# Fitting a nanobody to a Lactococcus acetyltransferase

A surface that mixes oily side chains with charges of both signs sets a binder two problems. It must cover the nonpolar atoms closely, and it must offer nearby charges a partner or leave them in water. The site here, a stretch of strands and loops on an acetyltransferase from Lactococcus fujiensis, is such a surface. The binder is a 126-residue nanobody (VHH).

Target sequence: MKKIFNVITKIKKNRIKKRFGRTGDNFDIATDIALIGGQYISVGNNFLCGARSTIGAWDTYASQKYTPEILIGDNVRINSDLYITAINRITIGNNVLLGRNILITDNSHGSGTEQDFQVAPSLRKLCSKGEVHIEDNVWIGNNAVVLPNVTIGESSIIGANSVVTKNIPPKSVAVGNPAHIVVK

Starting nanobody: QVQLVESGGGLVQAGDSLRLSCAASGRTLFIRTMAWFRQAPGKEREFVAAIQQKDDTTYYADSVRGRFTISKDNAKNTVNLRMNSLKSEDTAIYYCAAMPVRNTGPADDEGNYAYWGQGTQVTVSS

The predicted pose of the binder on its target:
Amino acid sequence: MKKIFNVITKIKKNRIKKRFGRTGDNFDIATDIALIGGQYISVGNNFLCGARSTIGAWDTYASQKYTPEILIGDNVRINSDLYITAINRITIGNNVLLGRNILITDNSHGSGTEQDFQVAPSLRKLCSKGEVHIEDNVWIGNNAVVLPNVTIGESSIIGANSVVTKNIPPKSVAVGNPAHIVVK
Amino acid sequence: QVQLVESGGGLVQAGDSLRLSCAASGRTLFIRTMAWFRQAPGKEREFVAAIQQKDDTTYYADSVRGRFTISKDNAKNTVNLRMNSLKSEDTAIYYCAAMPVRNTGPADDEGNYAYWGQGTQVTVSS
């Protein structure tokens, strides 16, 4: 029984791997992930992504076209239940640790204009206020949210349940909603 | 890091065409923009052309628009500059440069480029 299960699981993981634009060595991903636009998604070496995650690069929504990109470096570990979506660009550097149930997005339904308020949310085109960049050695705690137009600087820590709405400097600890830098 | 190696420079006559190539290696996945700059003797280095890696958007200096074409080959991690209708004022050292994805500044500002090649000489005789 274990031999057959391991072979089936390995086959499923390899099929998912082939849907990515690029993958490095030692690629490991749960078989129950949702993958959209895999051709726009690249990962480096030693990538690990746990169960129930959604990784989406959207090139079309509401009759609009986009050129999405998700770039992930080496030694990135994602626990579970990641929801990451891009229409513009999201980058994750090397040695990043993502906890459980994290949201990362570079887009929104509309941009909050008066014209948008006249349209149902699902009918609004997606807009990106800016890219998302998570630099090297960042640790993001469980249940955090990273919103569009945010750079999280190298080696920073995002506390659990935080909502990051603005750039975080390198080597910083940010917590809260909206997230703020913890002063010593 | 990223290493850039130019090739294809040389001596040509005015009116000729020439093709420069720039091979990128290292952490190339995280390059936003590849560009060509040039420096003529006694002058400051100036922007020539750039191409964004995500969507192939191109930028050209006015002095080369319509004569030069920048293109890329993602499979080979190379960026090419095809130079047509060369003039004596195109004589310069041509440098390949790369802007990292974390930098969002203008494509024509050399200060936004973190990686540079050694340069290749282009000489256009009349």
């Amino acid at each position: 029984m274990k031999k057959i299960f391991n072979v089936i699981t390995k086959i499923k993981k390899n099929r998912i791997k082939k849907r990515f634009g690029r993958t490095g060595d030692n690629f490991d991903i749960a078989t129950d992930i949702a993958l959209i636009g895999g051709q726009y998604i690249s990962v480096g070496n030693n990538f690990l992504c746990g169960a129930r995650s959604t990784i989406g690069a959207w090139d079309t929504y509401a009759s609009q076209k986009y050129t999405p990109e998700i770039l992930i470096g080496d030694n990135v570990r994602i626990n579970s239940d990641l929801y990451i979506t891009a229409i513009n660009r999201i980058t994750i550097g090397n040695n990043v640790l993502l906890g459980r149930n994290i949201l990362i997005t570079d887009n929104s339904h509309g941009s909050g204009t008066e014209q948008d308020f006249q349209v149902a949310p699902s009918l609004r085109k997606l807009c990106s206020k800016g890219e998302v960049h998570i630099e090297d050695n960042v640790w993001i705690g469980n249940n955090a949210v990273v919103l569009p137009n945010v750079t999280i600087g190298e080696s920073s820590i995002i506390g659990a349940n935080s909502v990051v709405t603005k750039n975080i400097p390198p080597k910083s600890v940010a917590v809260g909603n909206p997230a703020h830098i913890v002063v010593k | 890091q990223v290493q850039l190696v130019e090739s294809g420079g040389g001596l040509v006559q005015a009116g000729d065409s020439l093709r420069l190539s720039c091979a990128a290696s290292g952490r190339t996945l995280f390059i936003r923009t590849m560009a060509w700059f040039r420096q003529a003797p006694g002058k400051e280095r100036e922007f020539v052309a750039a191409i964004q890696q995500k969507d192939d958007t191109t930028y050209y200096a006015d002095s080369v628009r319509g004569r030069f074409t920048i293109s890329k080959d993602n499979a080979k991690n190379t960026v090419n500059l095809r130079m047509n209708s060369l003039k004596s004022e195109d004589t310069a050292i041509y440098y390949c440069a790369a802007m990292p994805v974390r930098n969002t500044g203008p494509a024509d500002d050399e200060g936004n480029y973190a990686y540079w090649g050694q340069g290749t000489q282009v000489t256009v005789s009349s």

Every structure, and every effect of a mutation, is inferred by computation rather than measured. Numbering runs sequentially along each chain and follows no antibody scheme. Each variant is built on, and compared with, the incumbent, meaning the best design so far.

## 1. p.Leu29Asn and p.Phe30Leu

Both mutations fall in the nanobody's CDR1 loop. Leu29 rests against the target's Arg22, Ser42 and Leu71, while Phe30 covers the target's Leu71, Ile72, Gly73, Thr91 and Ile92.

Predicted binding trails that of the incumbent by a wide margin, and the variant has no reliable placement on the target. Shrinking the ring and making its neighbor polar may weaken a shared patch, but the two effects cannot be separated.

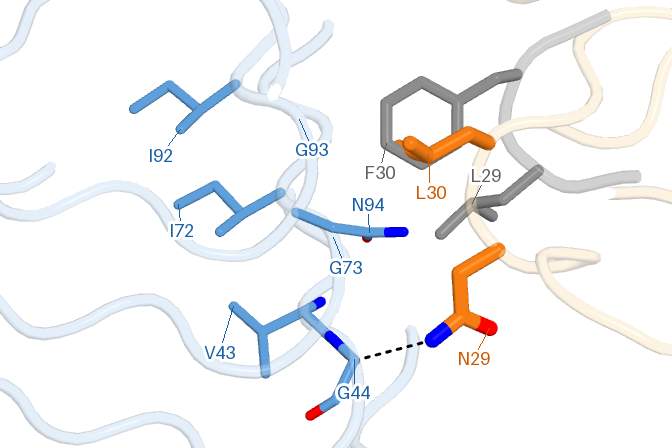
p.Phe30Leu and p.Leu29Asn near target Gly44, Ile72, Gly73 and Ile92, with old side chains gray, new ones orange and target residues blue. Throughout, dashed lines are the polar contacts of just the one model drawn; some don't hold up in repeat predictions, and the text doesn't count them.

## 2. p.Leu29Phe

An aromatic ring replaces the CDR1 leucine that touches target Arg22, Ser42 and Leu71.

The predicted effect is a severe impairment, with no dependable model of the complex. Nonpolar character alone is evidently insufficient here, perhaps because a broad, rigid ring fits poorly.

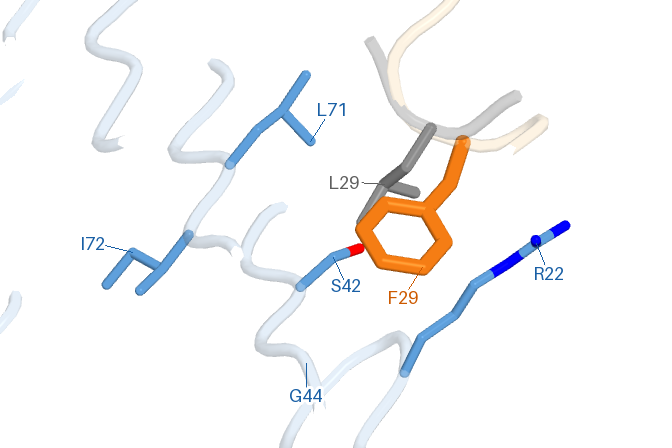
p.Leu29Phe beside target Arg22, Ser42 and Leu71.

## 3. p.Arg32Asp and p.Val101Ala

In CDR1, Arg32 forms a salt bridge with target Glu131 while lying near the like charge of target Arg89. In CDR3, Val101 leans on target Thr91.

Computed affinity turns out far lower, and the binding geometry is unresolved. Aspartate could complement Arg89 but would repel Glu131, and alanine offers less packing surface. Either could be responsible.

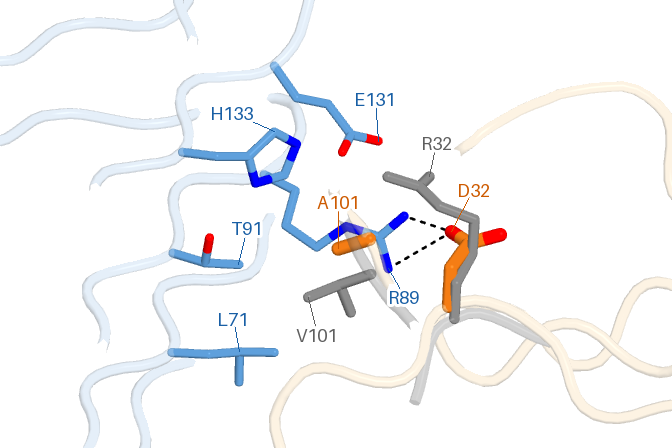
p.Val101Ala and p.Arg32Asp with target Arg89, Thr91 and Glu131.

## 4. p.Val101Ala

This variant trims only the CDR3 valine that contacts target Thr91.

It is predicted to bind much less strongly than the incumbent, and no convincing complex emerges. This mutation is therefore damaging by itself. The valine's branched side chain probably fills space against the target's strands that alanine cannot reach.

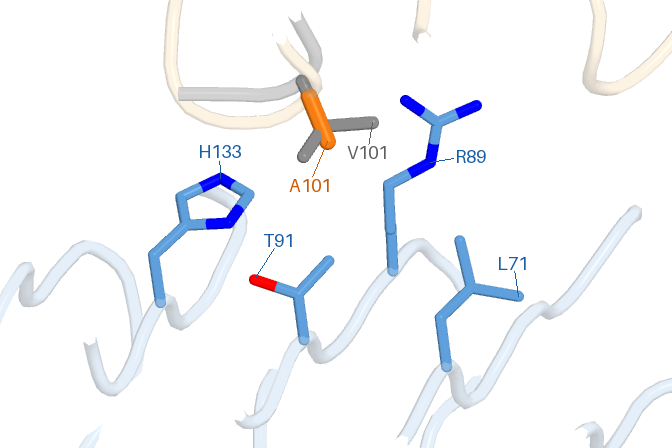
p.Val101Ala facing target Leu71, Thr91 and His133.

## 5. p.Arg27Asn and p.Val101Ser

Arg27 of CDR1, which pairs with target Asp136, becomes a neutral amide. Val101, against target Thr91, becomes a small alcohol.

Modelled binding falls far short of the incumbent's, leaving the new contacts unknown. Serine could in principle hydrogen bond to threonine, but like alanine it lacks the valine's bulk. The removed charge may add to the cost.

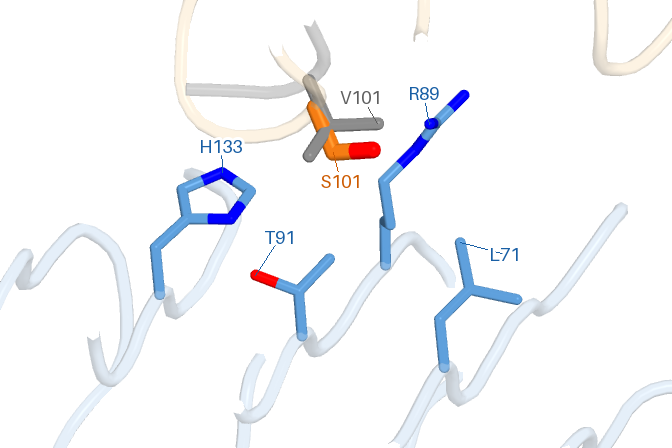
p.Val101Ser near target Leu71, Thr91 and His133.

## 6. p.Arg27Ser and p.Val101Ala

Smaller residues replace both the CDR1 arginine bridging to target Asp136 and the CDR3 valine touching target Thr91.

A large impairment is predicted, without a trustworthy pose. Since p.Val101Ala already does this alone, the variant shows little about Ser27 except that it offers no rescue.

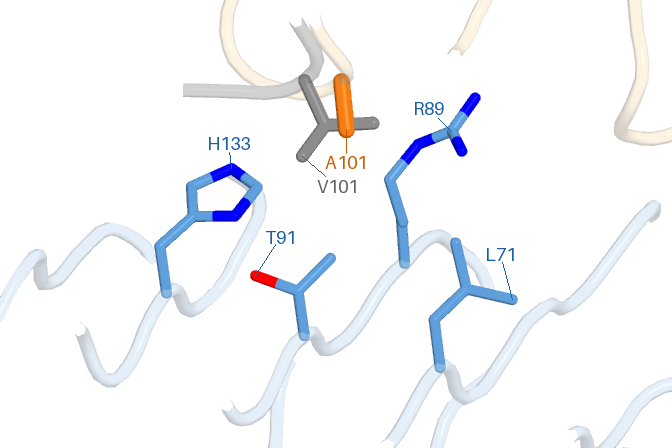
p.Val101Ala alongside target Arg89, Thr91 and His133.

## 7. p.Arg32Thr

A short, neutral residue replaces the CDR1 arginine that pairs with target Glu131 and sits close to target Arg89.

Expected affinity comes out much lower, and the nanobody finds no well-defined position. Threonine removes the repulsion from Arg89 but also the means of forming the salt bridge. The bridge appears to be worth more than the nearby like charge costs.

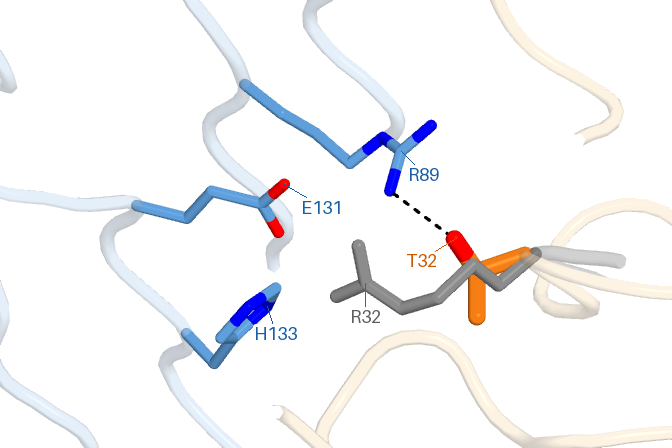
p.Arg32Thr with target Arg89, Glu131 and His133.

## 8. p.Arg27Tyr and p.Phe30Leu

In CDR1, tyrosine replaces the arginine paired with target Asp136. Leucine replaces the phenylalanine lying over target Leu71 to Gly73, Thr91 and Ile92.

The variant is modelled as binding far less strongly than the incumbent, in an uncertain orientation. Both variants containing Leu30 fare badly, which is consistent with a need for a flat ring, although neither isolates that mutation.

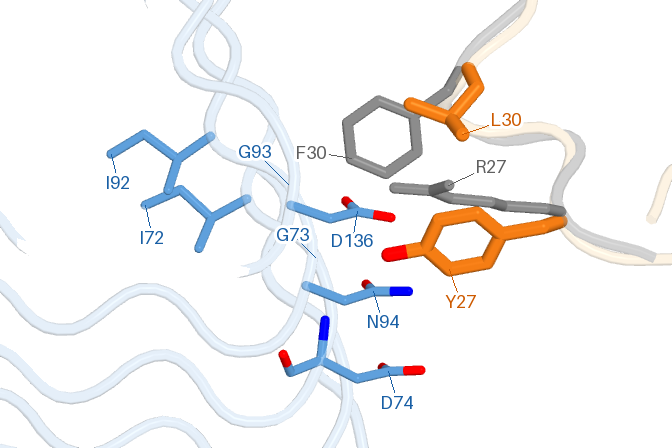
p.Phe30Leu and p.Arg27Tyr, superposed on the incumbent's pose, near target Ile72, Gly73, Ile92 and Asp136.

## 9. p.Leu29Gly

This mutation removes the CDR1 side chain that meets target Arg22, Ser42 and Leu71.

Predicted binding lags far behind the incumbent's, and no credible pose results. Glycine gives up the packing and may also loosen the loop that presents Phe30. The starting design remains the incumbent.

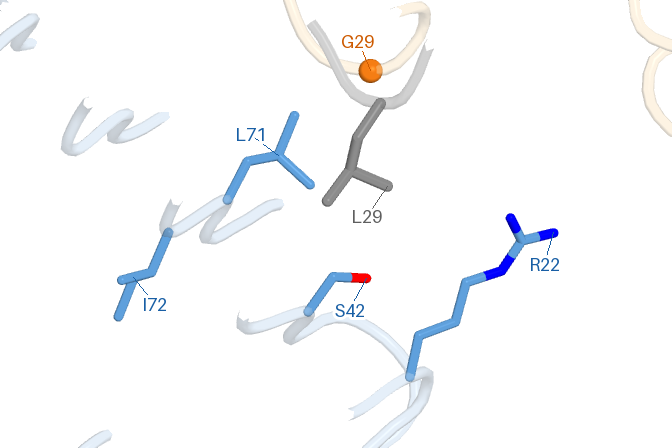
p.Leu29Gly opposite target Arg22, Ser42 and Leu71.

## 10. p.Arg102Lys and p.Thr104Gln

Both positions belong to CDR3. Arg102 lies against target Glu135, and Thr104 has no lasting contact with the target.

The prediction is an improvement, and both mutations are carried forward. Lys102 forms a salt bridge with Glu135, Gln104 reaches target Glu131, and the nanobody's Val101 gains contact with target His133. A better-placed charge and a longer polar side chain plausibly suit this acidic area, though neither can be credited separately.

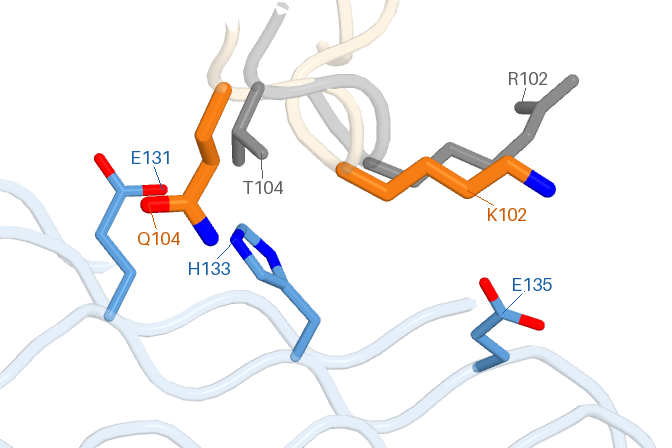
p.Arg102Lys and p.Thr104Gln with target Glu131, His133 and Glu135.

## 11. p.Arg27Leu

A nonpolar side chain replaces the CDR1 arginine that forms a salt bridge with target Asp136.

Computed affinity turns out lower, and the incumbent stays. Leu27 makes no persistent contact. Elsewhere, the nanobody's Gln104 gains a hydrogen bond to target His133, but its Phe30 loses target Thr91 and its Val101 loses His133. Leucine probably has little to offer an acidic neighborhood, and the lost packing may contribute.

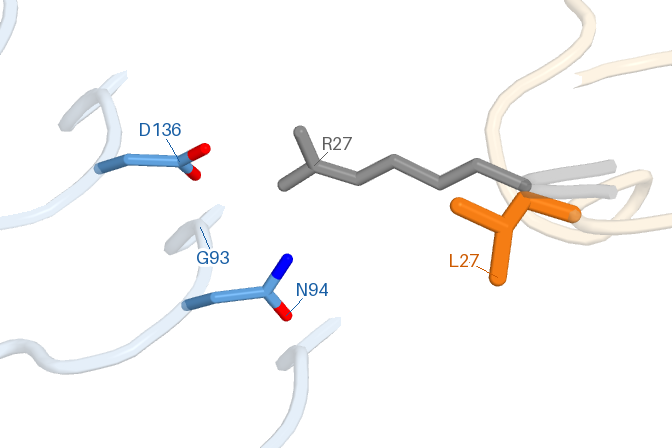
p.Arg27Leu near target Gly93, Asn94 and Asp136.

## 12. p.Phe30Trp

This mutation enlarges the CDR1 ring, which in the incumbent covers target Leu71, Ile72, Gly73, Thr91, Ile92 and Gly93.

The variant is expected to bind more strongly and becomes the incumbent. Trp30 keeps Leu71, Ile72, Gly73 and Thr91 but leaves Ile92 and Gly93. The nanobody's Arg27 also loses target Asp136, and its Leu29 loses target Ser42 and Leu71. These contacts do not explain the gain, although a broad indole might lie more snugly over the surface that glycine leaves open.

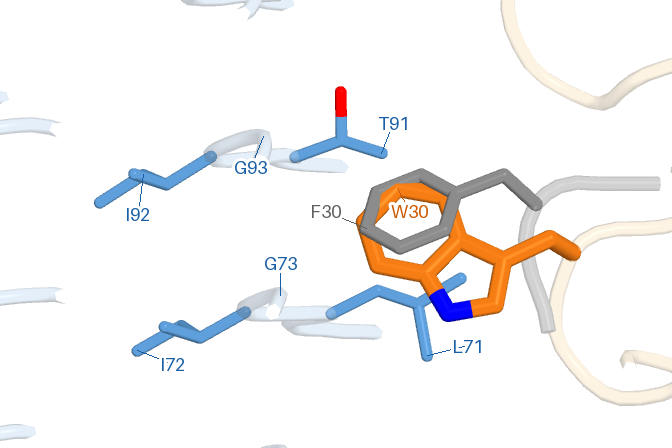
p.Phe30Trp over target Leu71, Ile72, Gly73 and Thr91.

## 13. p.Leu29Glu and p.Met99Gln

Leu29 in CDR1 now touches only target Arg22. Met99 in CDR3 has no stable contact with the target.

Predicted binding surpasses that of the incumbent, and both mutations are kept. Glu29 forms a salt bridge with Arg22 and packs against both it and target Leu71, while Gln99 stays out of contact. The nanobody's Arg27 pairs with target Asp74 and its Gln104 hydrogen bonds to target His133, although Val101 leaves target Thr91.

Glutamate combines a flexible carbon stem with a charge opposite to Arg22, a combination that asparagine, phenylalanine and glycine lack. That is a plausible reason, but those residues were tried before Trp30 was present, and Gln99 could act indirectly.

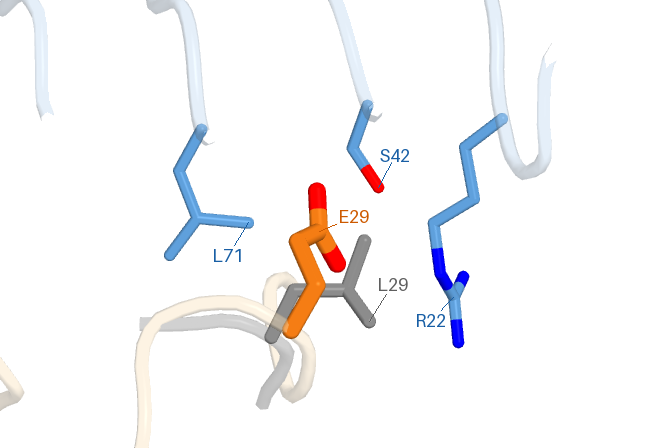
p.Leu29Glu beside target Arg22, Ser42 and Leu71.

## 14. p.Arg32Lys and p.Asp55Tyr

Lysine replaces the CDR1 arginine that bridges to target Glu131 near target Arg89. Tyrosine replaces Asp55 of CDR2, which rests on target Thr67.

A major impairment is predicted, and the variant cannot be placed with confidence. Lysine keeps the charge but lacks arginine's reach and planar hydrogen-bonding group, while tyrosine may crowd the Thr67 loop. The cause could be either or both.

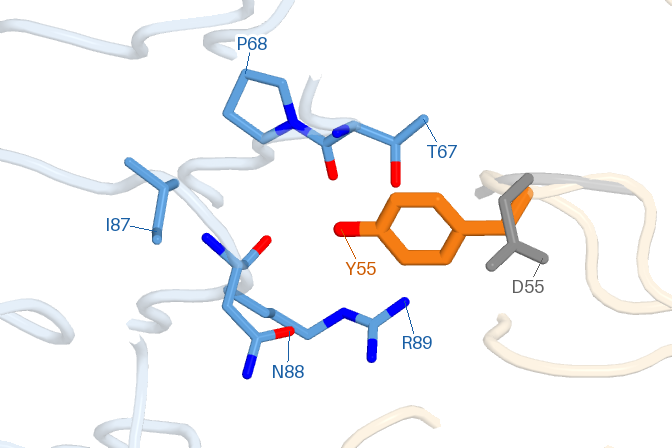
p.Asp55Tyr, superposed on the incumbent's pose, near target Thr67, Pro68, Asn88 and Arg89.

## 15. p.Arg32Tyr and p.Gln104Val

Arg32 in CDR1 pairs with target Glu131. Gln104 in CDR3 lies against the same glutamate and hydrogen bonds to target His133.

Modelled affinity ends up far lower, with no settled arrangement of the two proteins. Tyrosine cannot supply the salt bridge, nor valine the hydrogen bond, so this polar area probably loses its partners. The share of each mutation is unknown.

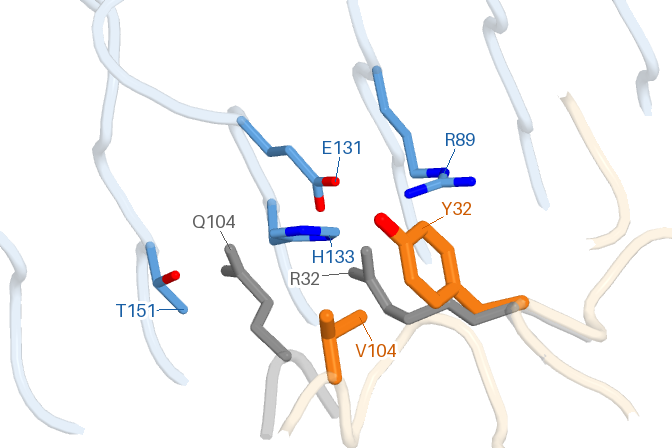
p.Arg32Tyr and p.Gln104Val, superposed on the incumbent's pose, with target Arg89, Glu131 and His133.

## The resulting design

The best design is variant 13, which carries p.Leu29Glu, p.Phe30Trp, p.Met99Gln, p.Arg102Lys and p.Thr104Gln. Its interface is confidently modelled, and its predicted binding is far better than the starting nanobody's.

Final sequence: QVQLVESGGGLVQAGDSLRLSCAASGRTEWIRTMAWFRQAPGKEREFVAAIQQKDDTTYYADSVRGRFTISKDNAKNTVNLRMNSLKSEDTAIYYCAAQPVKNQGPADDEGNYAYWGQGTQVTVSS

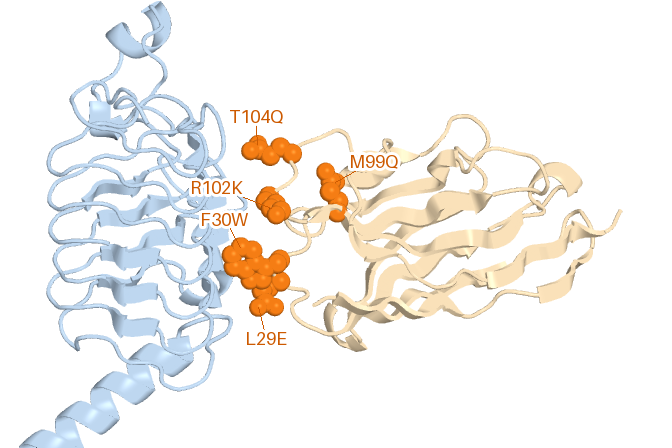
The whole final complex, with the target pale blue, the nanobody pale orange and side chains that differ from the start shown as orange spheres.

## What this target wants

The predictions favor a nonpolar center surrounded by matched charges. Nanobody position 30 does best with a large aromatic ring, tryptophan over phenylalanine, on target Leu71, Ile72, Gly73 and Thr91. Position 101 favors the bulk of valine over alanine, and in the final model it rests on target Leu71.

Around this center, the models favor nanobody Arg32 facing target Glu131 despite the nearby Arg89, and Arg27 near an aspartate, finally target Asp74. Glu29 against target Arg22 and Gln104 against target Glu131 and His133 also fit, though each arrived with another mutation. The salt bridge from Lys102 does not persist in the final model. In CDR2, Lys54 hydrogen bonds to target Thr67 and Asp55 rests against it, but neither is tested alone.

The predictions argue against shrinking nanobody position 101, placing glycine or phenylalanine at 29, and putting leucine at 27. Every variant that replaces Arg32 also fares far worse, so a like charge nearby is poor grounds for giving up a salt bridge.